Reshaping a nanobody against a DNA glycosylase

A cysteine on a helix, close to an acidic loop, marks the site where our nanobody meets its target, the DNA-deoxyinosine glycosylase of Millionella massiliensis. All the structures and binding effects described here are computed predictions, and none has been measured.

The target sequence: MKILHSFDPVVTPASRILILGTMPGVASLRKQEYYGFPHNAFWRIIAALTDHDTVPDVYEERLEMIRCGGMALWDVCHSCRRVGSLDSNILDEVPNDIVGLLDSHPSIRTVVFNGTPAHRLFKRHIGLKTLEGREVLVMPSTSPANASWSYERKLAAWSVLKTRL

The starting nanobody: QVQLVESGGGLVQAGGSLRLSCAASGRTFKYYSMGWFRQAPGKERESVAAINSSGSRTHYADSVKGRFTISRDNSKNTVYLQMNSLKPEDTAVYYCAAGGSLGLGIEPRAHYWGQGTQVTVSS

In silico complex, binder last:
Amino acid sequence: MKILHSFDPVVTPASRILILGTMPGVASLRKQEYYGFPHNAFWRIIAALTDHDTVPDVYEERLEMIRCGGMALWDVCHSCRRVGSLDSNILDEVPNDIVGLLDSHPSIRTVVFNGTPAHRLFKRHIGLKTLEGREVLVMPSTSPANASWSYERKLAAWSVLKTRL
Amino acid sequence: QVQLVESGGGLVQAGGSLRLSCAASGRTFKYYSMGWFRQAPGKERESVAAINSSGSRTHYADSVKGRFTISRDNSKNTVYLQMNSLKPEDTAVYYCAAGGSLGLGIEPRAHYWGQGTQVTVSS
Repeated sequence: MKILHSFDPVVTPASRILILGTMPGVASLRKQEYYGFPHNAFWRIIAALTDHDTVPDVYEERLEMIRCGGMALWDVCHSCRRVGSLDSNILDEVPNDIVGLLDSHPSIRTVVFNGTPAHRLFKRHIGLKTLEGREVLVMPSTSPANASWSYERKLAAWSVLKTRL
Repeated sequence: QVQLVESGGGLVQAGGSLRLSCAASGRTFKYYSMGWFRQAPGKERESVAAINSSGSRTHYADSVKGRFTISRDNSKNTVYLQMNSLKPEDTAVYYCAAGGSLGLGIEPRAHYWGQGTQVTVSS
């Protein structure tokens, strides 16, 4: 049983949208990259939202799409324990100080949950009242585990963000 | 942060041409969508043209389509607006803008704005 730690936030003073997952998956932790699993649709969607033709191969360039796109990245969990390799076996979640991040970045007026598990986890550990005055959106998970949603359906749902960038 | 500085404005007779330039600071220029906006006295600021980060996609307001051309040179951190067949109604302050998406075909959202350059088209 391992204690897992999520990444530092990616944020700028110009960020308008905070995107939250639950916790980095196994591939992401191994690479030390947000959404590091190749079949996760996240980076394809971000490139489309920001009018980029392709997803850059270099991770720092992918992060520049986030920063220049007016977005921020974090996860709801700061740390947790995982039993075995399954994400469904996560215990002892300790949340990140998301309220603190929002307080120090008042330009963030939209909070986006990448998948219903992230929204549920936030509600349970932090509480949705802390987001009062901000828009809250729950998006279909970009994970390939969300197999019932095609890339085109995921992109269509995420594309409501184009007016919030 | 990104700083944007426009140049190339001025007085020109109707039917003439001008080329506006916008120099951007910083190494992140190539990641931004860029656009030109204009504001005439007493009117709301309106989108004129937009170009994506690579330059592969552009958008133009109907009022300027066929007369104006937006382009960019990422090696020089510069975006251009070539304005041909100018009309008195093109008279405005022209602003360079940068954002994560300038909505090629929808109302764009810009994060950074230049100071503007005056274009005056006399009859």

Numbering runs sequentially along each chain, without an antibody scheme. At the start, T28, Y31 and Y32 of the binder's CDR1 loop gather around that cysteine, C68. CDR2 faces the target's D51 and D53, while CDR3 reaches its R16, D51, G69 and T163. Each variant makes one replacement in the parent, the best design so far, and is compared with it.

Problem: Binder S33, in CDR1, only grazes the target's T50 and D51. What does S33R do?

Solution: Predicted affinity rises, and this variant becomes the parent. R33 makes only light contact with target L49, T50 and D51. Binder R57 gains a salt bridge to D51 as S101 loses its hydrogen bond there, and binder R109 shifts its packing from target T163 to R16. Extra positive charge probably suits the acidic loop.

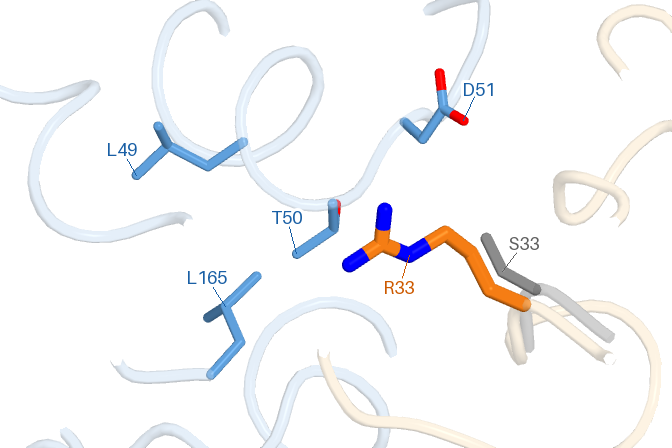
S33R near L49, T50 and D51, with the old side chain gray, the new one orange and target residues blue. The close-ups each come from a single predicted structure, whose polar contacts are dashed; the discussion ignores those that don't recur across predictions.

Problem: G105, in CDR3, has no lasting contact with the target. How does G105L fare?

Solution: Predicted affinity falls sharply, so glycine stays. The variant cannot be placed reliably on the target, leaving no contacts to interpret. The loop may need glycine's flexibility or small size.

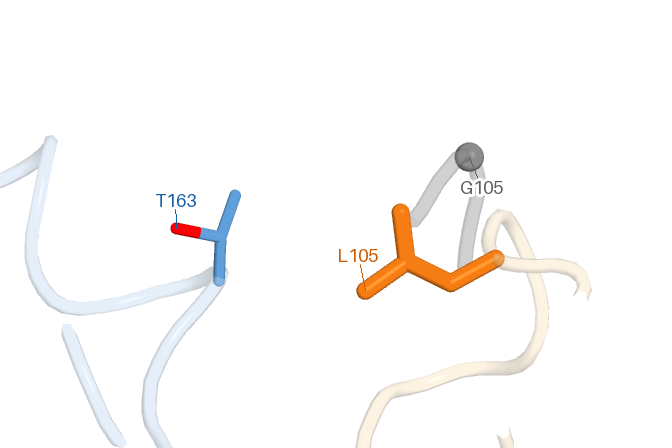
G105L laid onto the parent's pose, near target T163.

Problem: The binder's R33 brushes target L49, T50 and D51. What happens when R33D reverses its charge?

Solution: There is a large fall in predicted affinity, and R33 is kept. No dependable binding arrangement emerges. Repulsion from target D51 is a likely cause, consistent with the earlier gain from arginine.

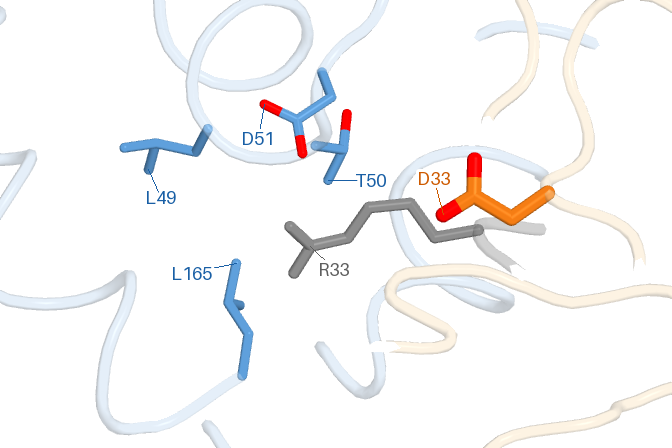
R33D beside target L49, T50 and D51.

Problem: N52, in CDR2, rests against target D51 and hydrogen bonds to its backbone. What comes of N52Y?

Solution: Predicted affinity drops steeply, and the parent stands. The complex becomes uncertain, perhaps because a bulky ring cannot reproduce asparagine's close approach to the backbone.

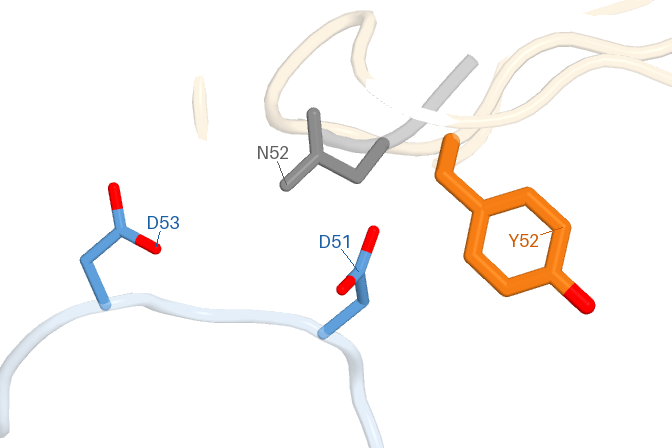
N52Y with target D51 and D53.

Problem: S101, in CDR3, now lightly touches target K162 and L165. Does the longer reach of S101R matter?

Solution: Predicted affinity is about level, so serine remains. R101 hydrogen bonds to the target backbone at T163, and binder R33 and R57 draw closer to target T50 and D51, respectively. Binder R109 stops packing against target R16, which may offset those gains.

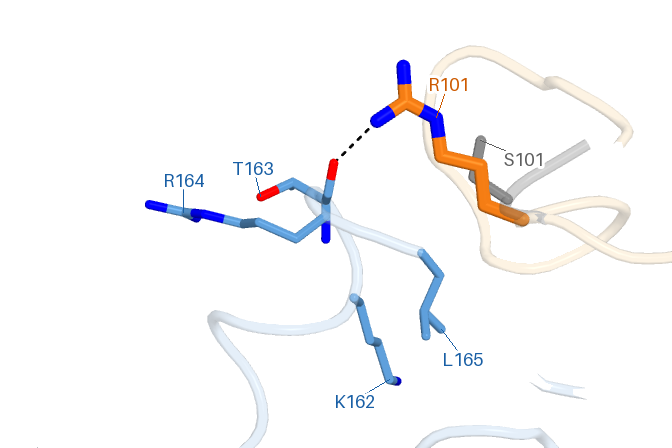
S101R alongside target residues K162 to L165.

Problem: R109, in CDR3, lies against target R16 despite their like charges, and hydrogen bonds to the backbone of target T163. How does the neutral replacement R109N compare?

Solution: Predicted affinity falls a long way, and arginine stays. N109 bonds to the target backbone at L165 but keeps neither earlier contact. Arginine's reach and packing seem to outweigh any repulsion.

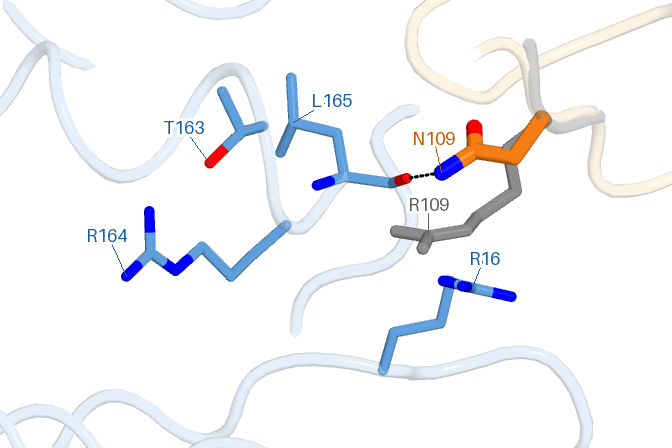
R109N among target R16, T163 and L165.

Problem: G100, in CDR3, just skims target L165. What if G100L puts a hydrophobic side chain there?

Solution: The replacement is dropped after a steep fall in predicted affinity. With no trustworthy placement on the target, the cause is unclear, though there may be no room for a side chain.

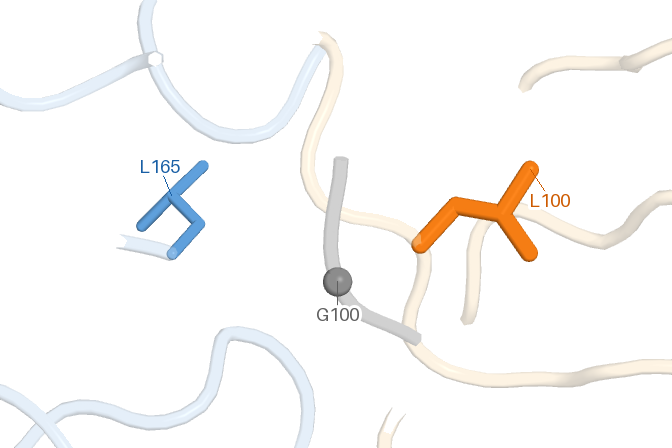
G100L overlaid on the parent's pose, beside target L165.

Problem: S53, in CDR2, makes glancing contact with target D51 and H52. What does S53Q change?

Solution: Predicted affinity hardly moves, and the parent is retained. Q53 hydrogen bonds to the backbone of target T50 and leans on H52, while binder Y31 loses its backbone hydrogen bond to H52. It looks like an even trade.

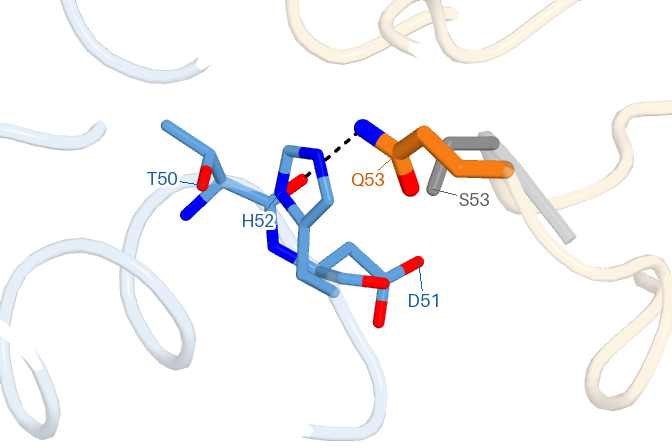
S53Q next to target T50, D51 and H52.

Problem: Binder G100 still sits at the edge of target L165. How does a polar replacement, G100N, do?

Solution: Predicted affinity is again far lower, so G100 stays. This complex is also unresolved. Losses with both leucine and asparagine suggest that size or backbone shape matters more here than polarity.

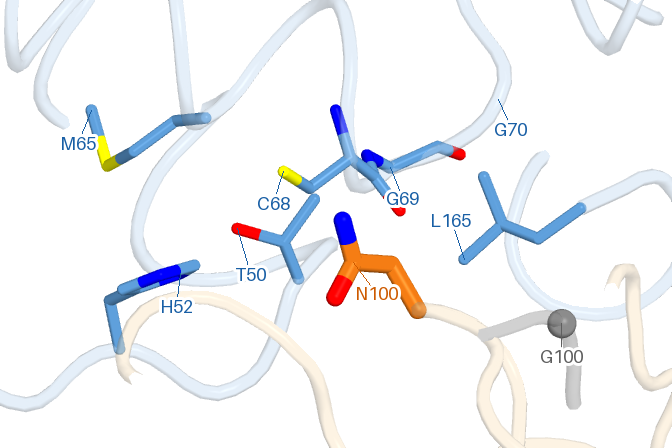
G100N laid onto the parent's pose, with target residues including C68, G69 and L165.

Problem: Y31, in CDR1, lies across target E61, E64 and C68, with a backbone hydrogen bond to H52. What follows when Y31F removes its hydroxyl?

Solution: Predicted affinity rises, making this the new parent. F31 keeps the same contacts, while binder K30 gains a salt bridge to target E61 and binder R109 bonds to the backbone of target L165. The ring appears to do the work, and shedding the hydroxyl may let CDR1 settle against the helix.

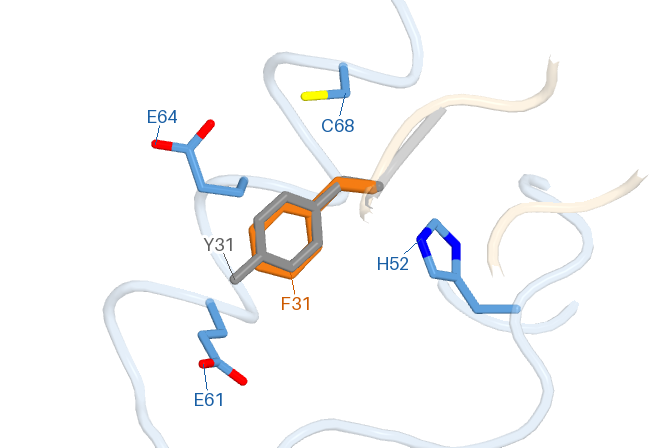
Y31F with target H52, E61, E64 and C68.

Problem: S54, in CDR2, hydrogen bonds to target D53. What is the effect of S54H?

Solution: Predicted affinity falls heavily, and serine is kept. H54 presses against target H52 and D53 but lacks the hydrogen bond. Packing is probably a poor substitute for a small hydroxyl aimed at a carboxylate.

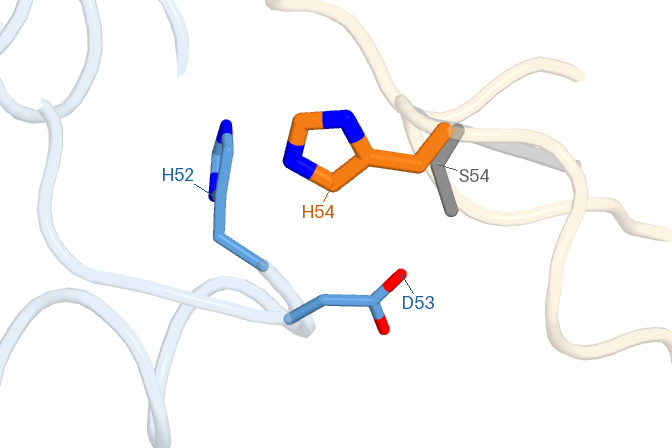
S54H beside target H52 and D53.

Problem: Binder R109 still lies along target R16, and now bonds to the target backbone at T163 and L165. Where does R109L lead?

Solution: Predicted affinity falls, though less drastically than with asparagine in the earlier parent, and R109 remains. Leucine keeps the R16 contact but loses the hydrogen bonds. Both arginine's long stem and its polar tip appear to contribute.

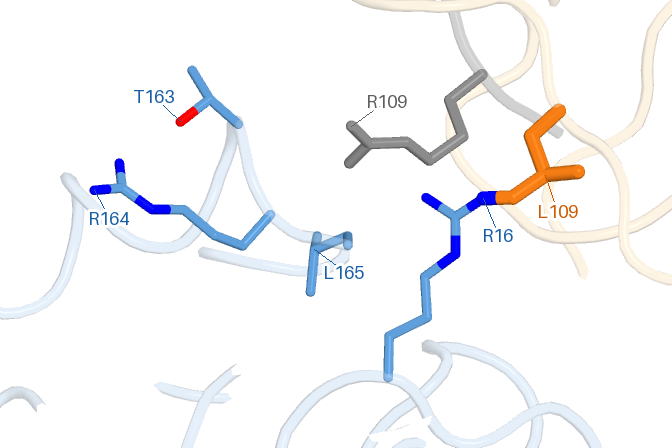
R109L near target R16, T163 and L165.

Problem: E107, in CDR3, has no consistent partner on the target. Does shortening it with E107D make a difference?

Solution: Predicted affinity is essentially unchanged, as is the parent. D107 finds no partner either, which may explain the indifference, although binder R109 loses its bond to the backbone of target L165.

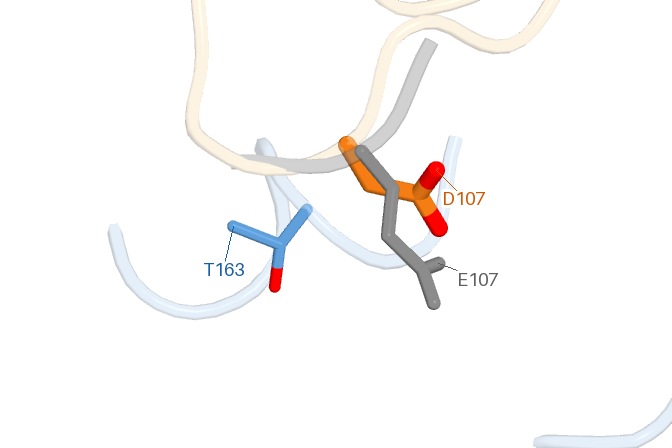
E107D shown with target T163.

Problem: Binder S53 remains in faint contact with target D51 and H52. What does the rigid ring of S53P bring?

Solution: A rise in predicted affinity makes this variant the parent. P53 nestles against D51 and H52, and binder T28 regains contact with target C68. Binder F31 loses its backbone hydrogen bond to H52, and R109 its bonds to target T163 and L165. Since glutamine also reached H52 without benefit, proline may help by stiffening CDR2 or fitting against D51.

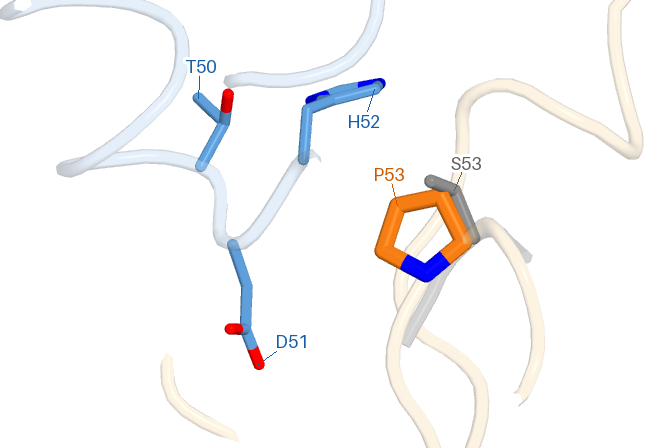
S53P with target T50, D51 and H52.

Problem: Y32, in CDR1, rests on target C68. How does Y32D turn out?

Solution: Predicted affinity plunges, so tyrosine stays. D32 still touches C68 and binder F31 recovers its backbone bond to target H52, but binder T28 leaves C68 and K30 loses its salt bridge to target E61. A carboxylate probably suits neither the cysteine nor the nearby glutamates.

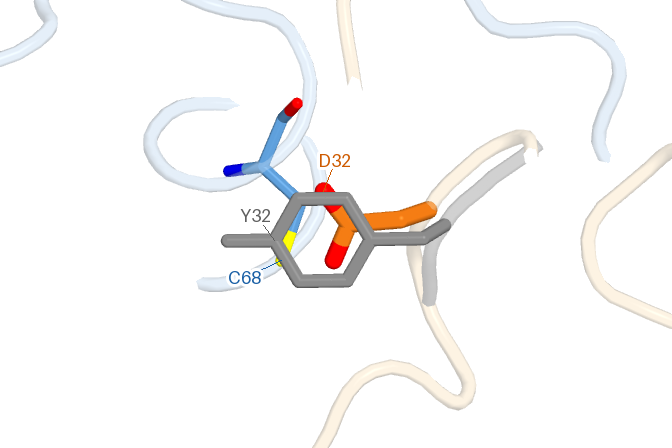
Y32D next to target C68.

Problem: Y112, in CDR3, only brushes target A14. What does the larger ring of Y112W do?

Solution: Predicted affinity holds roughly steady, and the replacement is not kept. W112 sits more fully against A14, and binder R109 bonds to the target backbone at T163 and R164. The contacts do not explain why no gain follows.

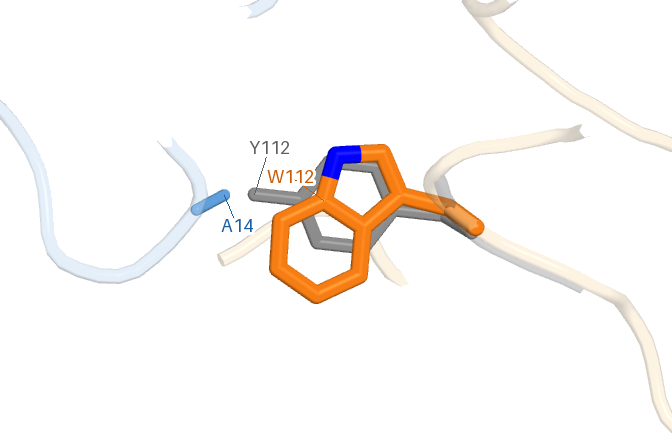
Y112W beside target A14.

The best design carries Y31F/S33R/S53P. Its predicted affinity is far above the starting nanobody's, and its interface is modelled with confidence.

Its sequence: QVQLVESGGGLVQAGGSLRLSCAASGRTFKFYRMGWFRQAPGKERESVAAINPSGSRTHYADSVKGRFTISRDNSKNTVYLQMNSLKPEDTAVYYCAAGGSLGLGIEPRAHYWGQGTQVTVSS

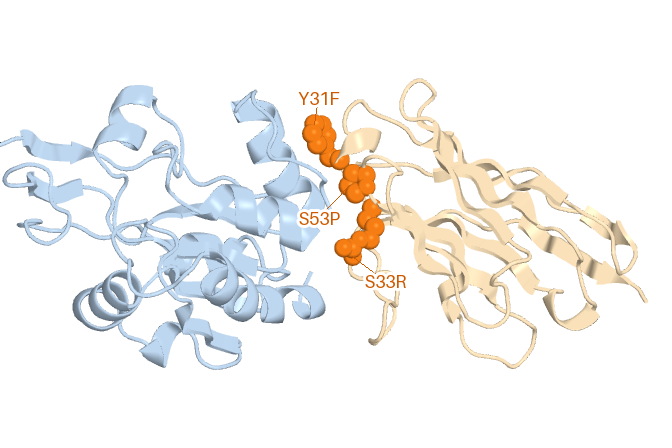
The final complex, with the target pale blue, the binder pale orange and side chains that differ from the start as orange spheres.

So what does this target want? On the helix bearing its E61, E64 and C68, the predictions favor aromatic rings at binder positions 31 and 32, with phenylalanine preferred to tyrosine at 31. Binder T28 helps cover the cysteine, and K30 pairs with E61.

At the target's loop from D51 to D53, they favor positive charge and compact hydrogen bonding groups. In the final model, binder R33 forms a salt bridge with D51, and R57 with D51 and D53. Binder N52, S54 and S56 supply hydrogen bonds, while P53 adds rigid packing. In CDR3, arginine is the favored residue of those tried at 109, even beside target R16, and H111 lies against target R16 and G69.

The predictions argue against aspartate at binder positions 32 or 33, rings at 52 or 54, and the side chains tried in place of G100 and G105. Larger residues at 101 or 112 add contacts without raising predicted affinity.